# Reshaping a minibinder's interface with Csm2

The target is the CRISPR system Cms protein Csm2.

Target sequence: MGQYKERNDNRERNSNRERSGSGEVQTVVYEIGQLKMLKDLDIKLMADEKGYADKIAHTLKNMKTAQLRRFFGAIKKIERTIQEENSEKAWSDVEAEFYLLKPKIAYAKGRKLIPDEFYQVLKVSLNKIDIGSNEEKIENFKRFVKFLESIIAYHKFYGGD

Starting binder sequence: MRFRSEDELVDALFEVLYRRFRRLARRGGARREELLAWFERNVARPPRFRDRDEVEAFFERFV

The two are predicted to dock like this:
């Protein structure tokens, strides 16, 4: 009886590895969901090779660049307002634009312009931003910008032919 | 003036959402949540609003 071969089933192991892209993103979604707030997302874990941004970017190969740029443009507009005001008051001035981000990603998902895995990452991340003081909310948002920049960088690297 | 494209309609919807969400900030947290929920559910396949006036009239219900 080849019991050692049965415990070492390559099909089972390969199936798990081939699902790792999707399973890895679901793990990222879960782990972000466990954070108290988004500023607690470790920068090394987020941005390093084989980290969160790297894993997510693998799921984006079919995503149209125009939609990614549109969403990122909305993020950069908020970032610019925060930078120009350079105070905790900045959150009150961007709050409406921030809360519009969830409808925007729901639109993108509903029109099949972004994959579901990316939608789930964005949604869970946005839920970790409007927590704490206004200063902490700004810090959370800045971490989100860095996260998206890292995802876009890996996306360009993998599709940057 | 009638919308010339679905993109123009969607842009109008988000502009209305932005304005009304800001104005709801002082009162009615529930109305802000209802407004956002409507958009999350409907913005990808919105009602066939013909122009800006129809959009504005519809969203009076969230006042």
């Amino acid at each position: 009886m080849g019991q050692y071969k049965e415990r070492n089933d390559n099909r089972e192991r390969n199936s798990n590895r081939e699902r790792s892209g999707s399973g890895e993103v679901q793990t990222v979604v879960y782990e972000i969901g466990q954070l108290k707030m988004l500023k607690d997302l470790d920068i090394k874990l987020m941005a390093d090779e084989k980290g969160y941004a790297d894993k997510i970017a693998h799921t984006l190969k079919n995503m149209k660049t125009a939609q990614l740029r549109r969403f990122f443009g909305a993020i950069k507009k908020i970032e610019r307002t925060i930078q120009e005001e350079n105070s905790e008051k900045a959150w009150s001035d961007v709050e409406a634009e921030f809360y519009l981000l969830k409808p925007k990603i729901a639109y993108a998902k509903g029109r099949k312009l972004i994959p579901d895995e990316f939608y789930q990452v964005l949604k869970v991340s946005l839920n970790k931003i409007d927590i704490g003081s206004n200063e902490e909310k700004i810090e959370n948002f800045k971490r989100f910008v860095k996260f998206l920049e890292s995802i876009i960088a890996y996306h360009k690297f993998y599709g940057g032919d | 003036m009638r919308f010339r494209s679905e993109d123009e309609l969607v842009d109008a919807l988000f502009e209305v959402l932005y304005r009304r969400f800001r104005r709801l900030a002082r009162r009615g947290g529930a109305r802000r949540e209802e407004l956002l929920a409507w958009f999350e559910r409907n913005v990808a396949r919105p009602p066939r609003f013909r122009d800006r006036d129809e959009v504005e009239a519809f969203f009076e219900r969230f006042v």

All structures and outcomes here are computed predictions, not measurements, and real binding may differ.

## Aromatic residues facing the target's Tyr99 and Pro103

The first candidate changes the binder's phenylalanine 21 to tyrosine and phenylalanine 39 to isoleucine. Phe21, in helix 1, rests on the target's Ala96 and Tyr99, while Phe39, in helix 2, meets its Pro103. The pair is predicted to weaken binding greatly, and the binder cannot be placed reliably. Losing the ring against Pro103 is a plausible cause, though the substitutions are not separated.

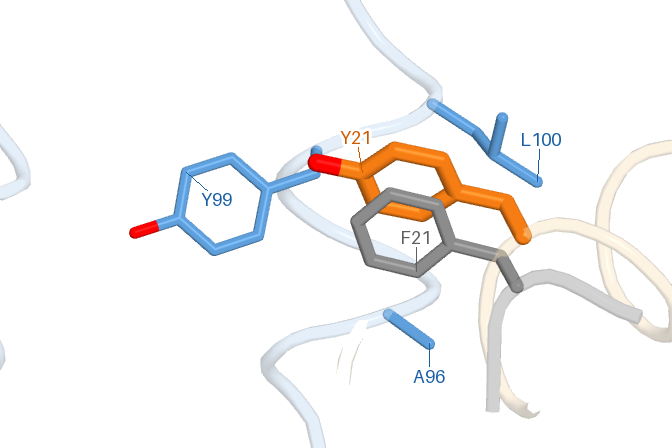
Phenylalanine 21 to tyrosine, with the old side chain in gray, the new one in orange, and target residues Ala96, Tyr99 and Leu100 in blue. Each close-up shows one of several predicted models, with close polar atoms joined by dashes; some don't hold up in repeat predictions, and the text doesn't count them.

Again from the starting design, phenylalanine 21 to tyrosine is paired with arginine 20 to leucine, at a helix 1 position with no lasting target contact. This candidate is predicted to bind better and becomes the current lead, carrying both substitutions forward. Tyr21 still lies against the target's Ala96 and Tyr99, and Leu20 stays off the interface, so the contacts do not explain the gain. Tyrosine seems tolerated, which points to Ile39 as the earlier problem.

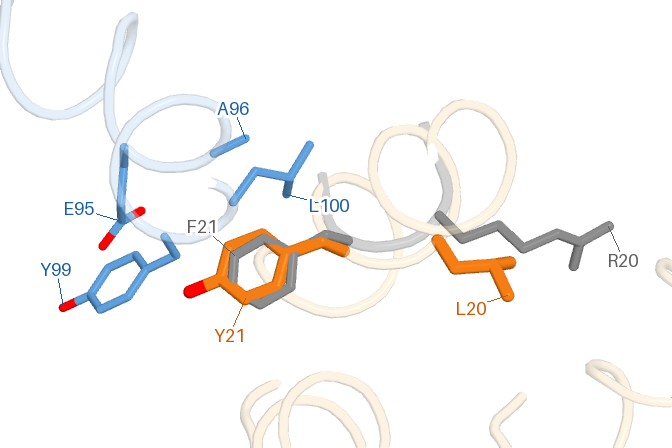
Phenylalanine 21 to tyrosine and arginine 20 to leucine, with target residues Glu95, Ala96, Tyr99 and Leu100.

## Helix 1 over the target's Pro103 and Lys104

Next come phenylalanine 14 to tyrosine and glutamate 40 to glutamine. Phe14, in helix 1, covers the target's Pro103 and Lys104, and Glu40, in helix 2, touches its Lys102, Pro103 and Ala106. By the model, this candidate is far less likely to bind. No dependable bound arrangement emerges, and either the added hydroxyl or the loss of negative charge near a target lysine could be responsible.

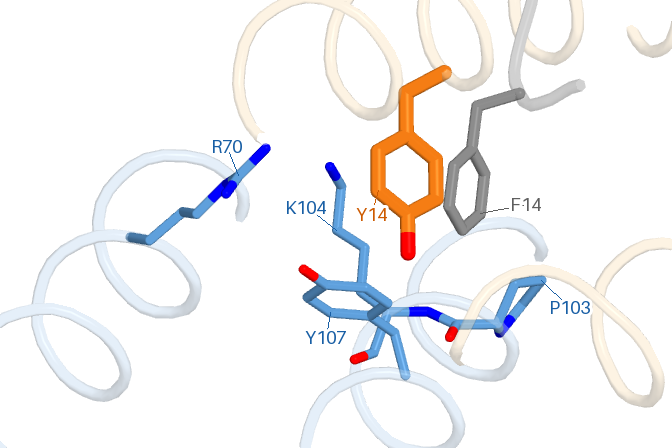
Phenylalanine 14 to tyrosine, with target residues Arg70, Pro103, Lys104 and Tyr107.

Phenylalanine 14 to leucine is tried with arginine 32 to methionine, where the helix 2 arginine only grazes the target's Glu95. Binding is predicted to diminish sharply, and the binder's placement is uncertain. Leucine is hydrophobic but smaller, and may be a poor replacement for a flat ring over the target's proline.

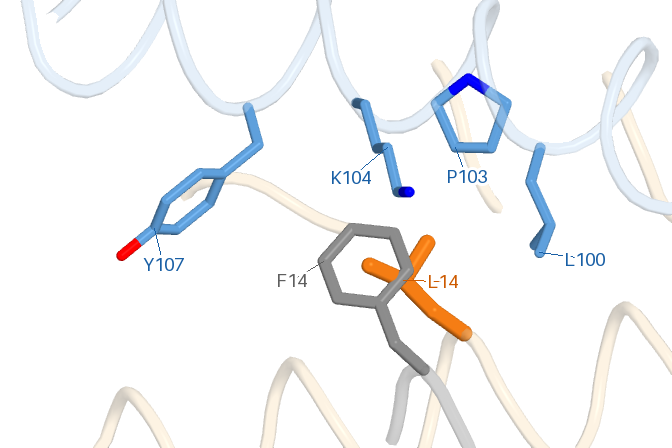
Phenylalanine 14 to leucine, with target residues Leu100, Pro103, Lys104 and Tyr107.

Another candidate joins phenylalanine 14 to tyrosine with arginine 22 to methionine. Arg22, in helix 1, leans on the target's Ala96. The result is predicted to bind much worse. Met22 retains that contact, and Tyr14 keeps its packing and adds a hydrogen bond to the backbone of the target's Pro103, but the binder's Leu36 leaves the target's Tyr99. The new bond may not repay the cost of burying a hydroxyl.

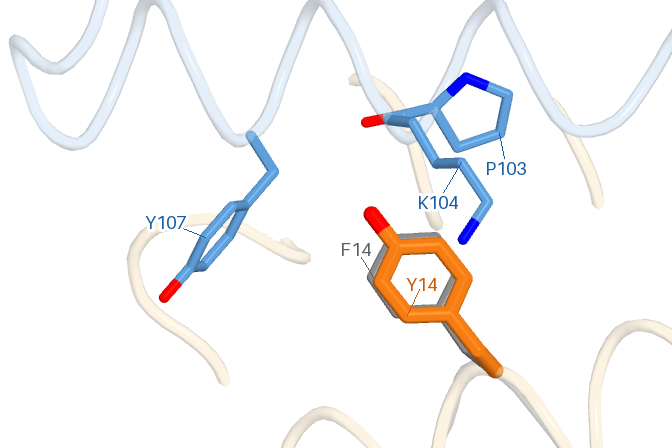
Phenylalanine 14 to tyrosine beside the target's Pro103, Lys104 and Tyr107.

## Along the binding face of helix 1

Valine 10 to aspartate is combined with tyrosine 21 to phenylalanine. Val10 sits against the target's Tyr107, and Tyr21 against its Ala96 and Tyr99. Together they are predicted to weaken binding substantially. The binder shifts: Asp10 forms a hydrogen bond to the target's Tyr107 and a salt bridge to its Arg111, and Phe21 also reaches its Leu100 and Pro103. However, the binder's Leu17, Glu40 and Val43 all lose packing, so the polar gains may come at the expense of overall fit.

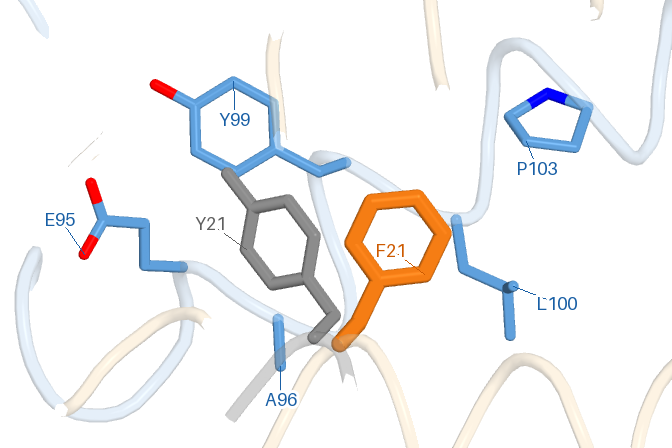
Tyrosine 21 to phenylalanine, with target residues Glu95, Ala96, Tyr99, Leu100 and Pro103.

Tyrosine 21 to phenylalanine returns alongside tyrosine 18 to alanine. Tyr18 spans the target's Ala96, Glu97 and Leu100. This candidate is predicted to bind worse than the current lead. Phe21 contacts the target's Ala96, Tyr99 and Leu100, but Ala18 scarcely reaches Leu100, and the binder's Arg22 trades Ala96 for a salt bridge with Glu97. A lone methyl group probably leaves too much of this patch uncovered.

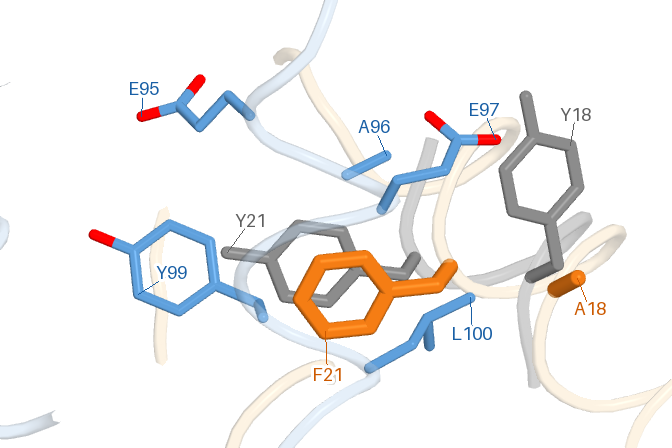
Tyrosine 21 to phenylalanine and tyrosine 18 to alanine, with target residues Ala96, Glu97, Tyr99 and Leu100.

The next substitutions are leucine 17 to methionine and arginine 22 to lysine. Leu17 nestles against the target's Leu100 and Pro103, and Arg22 against its Ala96. Binding is predicted to diminish. Both new residues keep the same partners, so the contacts offer no explanation, though the more flexible methionine may cost more to hold in place.

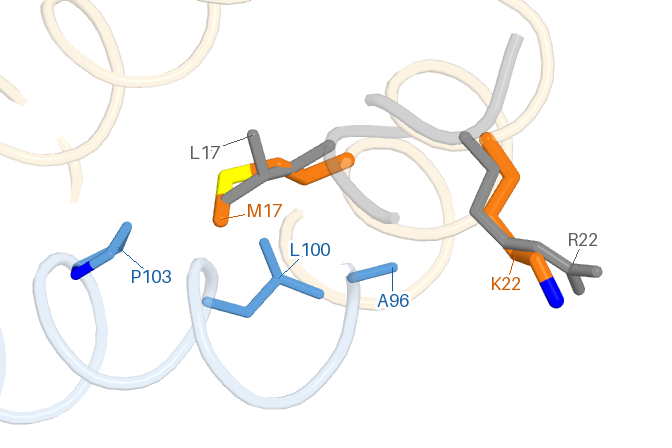
Leucine 17 to methionine and arginine 22 to lysine, with target residues Ala96, Leu100 and Pro103.

## The loop and the central hydrophobic patch

Tyrosine 21 to asparagine comes with alanine 44 to threonine. Tyr21 covers the target's Ala96 and Tyr99. Ala44, in the loop after helix 2, tucks against the target's Tyr107, Gly110 and Arg111, with a backbone hydrogen bond to that arginine. The model finds this candidate far less likely to bind and gives it no reliable position. Asparagine gives up an aromatic surface, and branched threonine may crowd the loop.

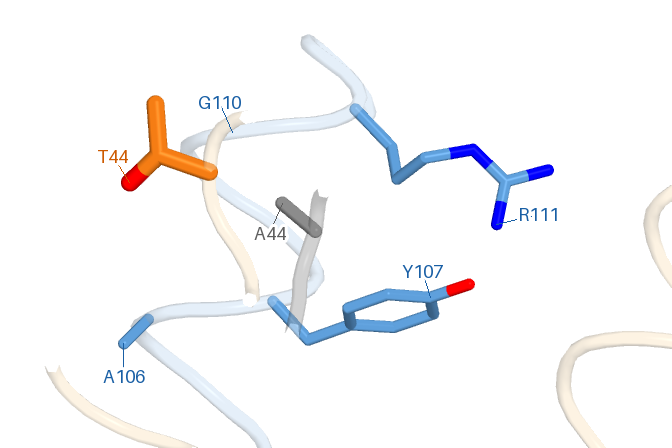
Alanine 44 to threonine, with target residues Ala106, Tyr107, Gly110 and Arg111.

Leucine 17 to lysine and glutamate 40 to aspartate alter residues that approach the target's Pro103 from different helices. They are predicted to weaken binding severely, leaving the complex poorly defined. Lysine would bring charge onto the target's nonpolar Leu100 and Pro103, while aspartate may be too short to preserve glutamate's packing.

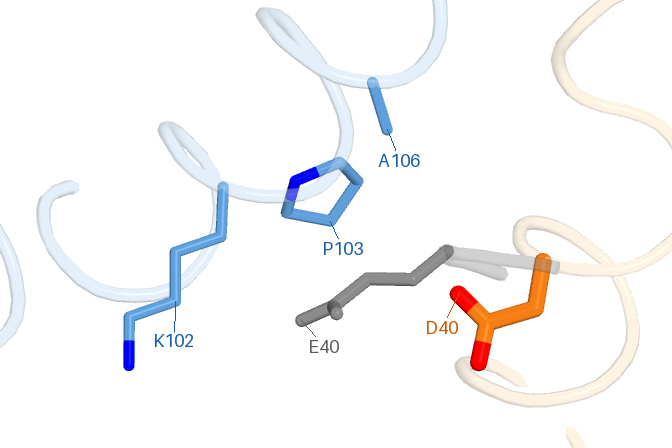
Glutamate 40 to aspartate, with target residues Lys102, Pro103 and Ala106.

Phenylalanine 14 to tyrosine, over the target's Pro103 and Lys104, is now paired with arginine 32 to phenylalanine, near its Glu95. The candidate is predicted to bind far worse and has no trustworthy placement. Tyr14 has fared badly with three different partners, which suggests that the hydroxyl itself is unwelcome.

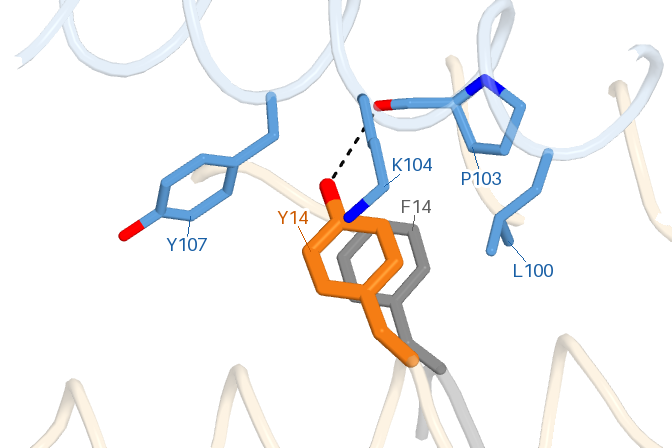
Phenylalanine 14 to tyrosine among the target's Leu100, Pro103, Lys104 and Tyr107.

## Around the target's Glu97 and Lys102

The following candidate changes tyrosine 18 to arginine and leucine 36 to phenylalanine. Tyr18 lies across the target's Ala96, Glu97 and Leu100, and Leu36, in helix 2, touches its Tyr99 and Pro103. The pair is predicted to strengthen binding greatly, and both substitutions enter the current lead.

Arg18 keeps contact with the target's Leu100 and forms a salt bridge with its Glu97, despite nearing the positive Lys104. Phe36 settles against the target's Lys102, Pro103 and Lys123. The binder's Arg32 now lies on the target's Tyr99, hydrogen bonds to it and pairs with its Asp130. In exchange, the binder's Glu40 leaves Lys102, and its Ala44 loses Tyr107 and the hydrogen bond to Arg111. Charge pairing and a broader ring plausibly outweigh these losses, but neither substitution can be credited alone.

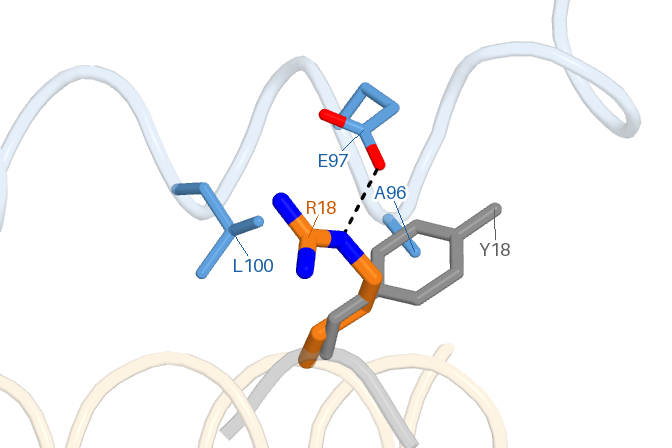
Tyrosine 18 to arginine, with target residues Ala96, Glu97 and Leu100.

From this lead, phenylalanine 36 to leucine is tried with alanine 44 to glutamate. Phe36 contacts the target's Lys102, Pro103 and Lys123, and Ala44 now only its Gly110. Binding is predicted to diminish greatly. The binder moves, Glu44 forms a salt bridge with the target's Lys109, and Leu36 keeps only Pro103. The binder's Arg32 also loses its hydrogen bond and salt bridge. Either the smaller side chain at 36 or the larger one at 44 could unseat helix 2.

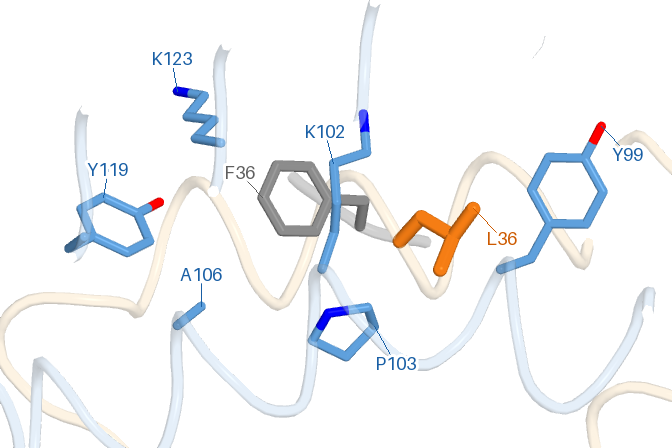
Phenylalanine 36 to leucine, with target residues Tyr99, Lys102, Pro103, Ala106, Tyr119 and Lys123.

## Helix 2 and the edge near the target's Tyr107

Alanine 44 to glutamate is next combined with arginine 22 to leucine, replacing residues that touch the target's Gly110 and Ala96, respectively. This candidate is predicted to bind much worse. Both contacts survive, and the binder's Asp7 gains a salt bridge with the target's Arg111. Yet the binder's Phe14 comes away from Pro103 and Lys104, and its Leu17 from Leu100. A long side chain in the loop may be accommodated only by disturbing the central packing.

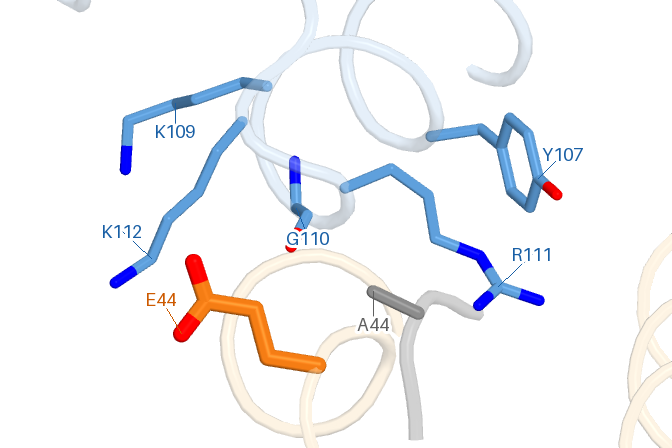
Alanine 44 to glutamate, with target residues Tyr107, Lys109, Gly110, Arg111 and Lys112.

Valine 10 to aspartate is paired with valine 63 to leucine. Val10 rests on the target's Tyr107, while Val63, at the binder's C-terminus, has no persistent target contact. By the model, binding is far less likely. Leu63 remains uninvolved, and Asp10 again bonds to the target's Tyr107 and Arg111, but the binder's Arg32 loses Asp130 and its Glu40 stops packing against the target's Tyr119. Stripping water from aspartate may cost more than its bonds return.

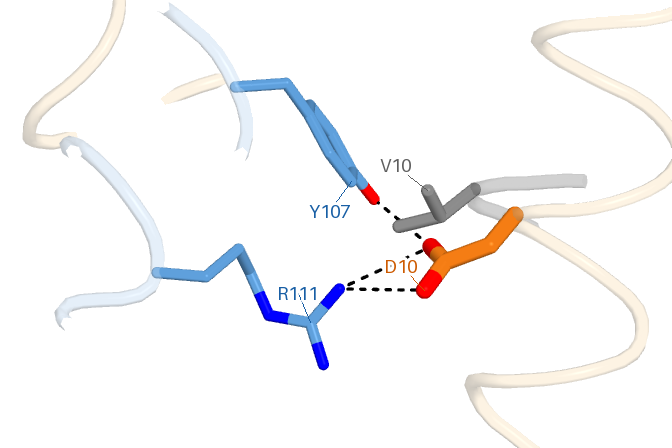
Valine 10 to aspartate near the target's Tyr107 and Arg111, with the old binder overlaid on the new pose.

Phenylalanine 36 to leucine, against the target's Lys102, Pro103 and Lys123, now comes with valine 55 to isoleucine, a helix 3 position outside the interface. The pair is predicted to weaken binding drastically, with no well-defined complex. Because the second substitution is conservative, the lost ring is the likelier cause, although an effect on the binder's fold cannot be excluded.

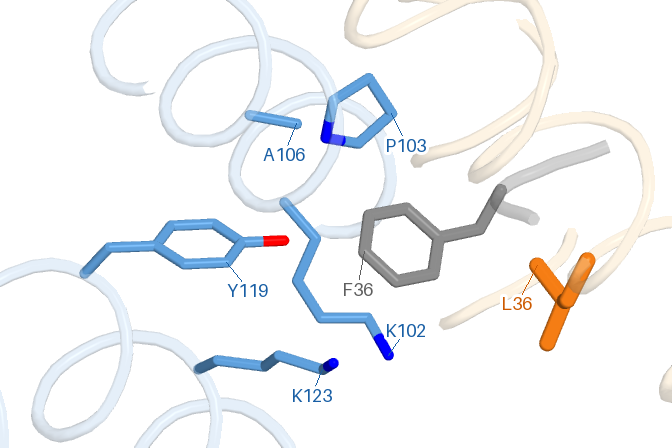
Phenylalanine 36 to leucine, overlaid on the earlier design's pose, with target residues Lys102, Pro103, Ala106, Tyr119 and Lys123.

Valine 10 to aspartate, at the target's Tyr107, is also tried with aspartate 53 to alanine, in helix 3 and without a stable target partner. This candidate is predicted to bind far worse. Ala53 gains no steady contact, and Asp10 makes the same polar bonds as before, while the binder's Arg18 loses the target's Leu100 and Arg32 loses its salt bridge. Three poor results with Asp10 suggest that this site prefers a nonpolar side chain.

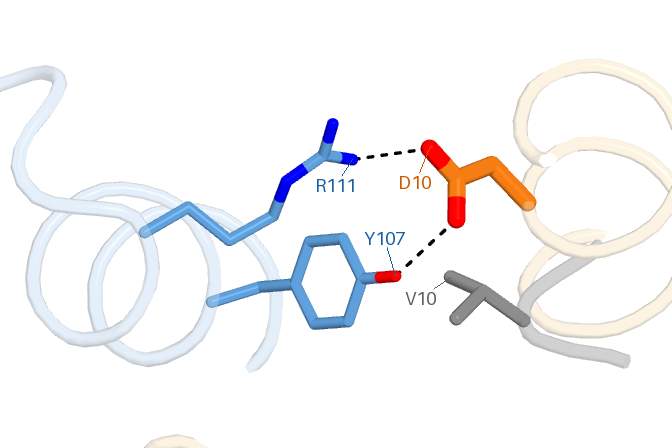
Valine 10 to aspartate, with target residues Tyr107 and Arg111.

Glutamate 33 to leucine is joined with alanine 44 to arginine. Glu33, in helix 2, just brushes the target's Lys102, and Ala44 sits on its Gly110. Binding is predicted to diminish steeply, and the model cannot settle on a placement. Like threonine and glutamate, arginine may be too large here, and it would add positive charge near the target's Lys109 and Arg111. Losing Glu33 could also contribute.

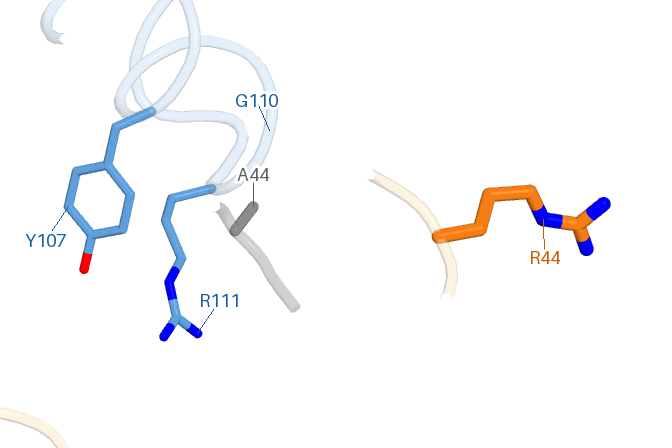
Alanine 44 to arginine, overlaid on the earlier design's pose, with target residues Tyr107, Gly110 and Arg111.

## The whole interface

The best design carries arginine 20 to leucine, phenylalanine 21 to tyrosine, tyrosine 18 to arginine and leucine 36 to phenylalanine. It is predicted to bind far better than the starting design, and its interface is modelled with confidence.

Final binder sequence: MRFRSEDELVDALFEVLRRLYRRLARRGGARREELFAWFERNVARPPRFRDRDEVEAFFERFV

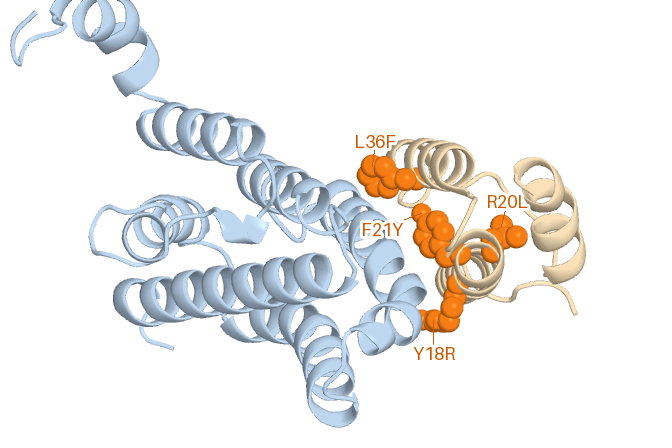
The final complex, with the target in pale blue, the binder in pale orange and the side chains that differ from the start as orange spheres.

The predictions favor a binder that surrounds the target's Pro103 and its neighbors with hydrophobic and aromatic side chains: Phe14, Leu17, Tyr21, Phe36 and Phe39. Beside them, the binder's Val10 and Val43 cover the target's Tyr107, and a small Ala44 fits against its Gly110. Long charged side chains suit the rim, where the binder's Glu6, Arg18, Arg32 and Glu40 pair with the target's Arg111, Glu97, Asp130 and Lys123, respectively.

Since the substitutions come in pairs, individual preferences remain inferences. The most consistent predictions argue against a hydroxyl on the binder's ring at 14, aspartate at 10, anything larger than alanine at 44, and a return to leucine at 36. With less support, they discourage charge at 17, a tiny residue at 18, and removing the rings at 14, 21 or 39. Overall, they favor new salt bridges and hydrogen bonds only where the central packing is preserved.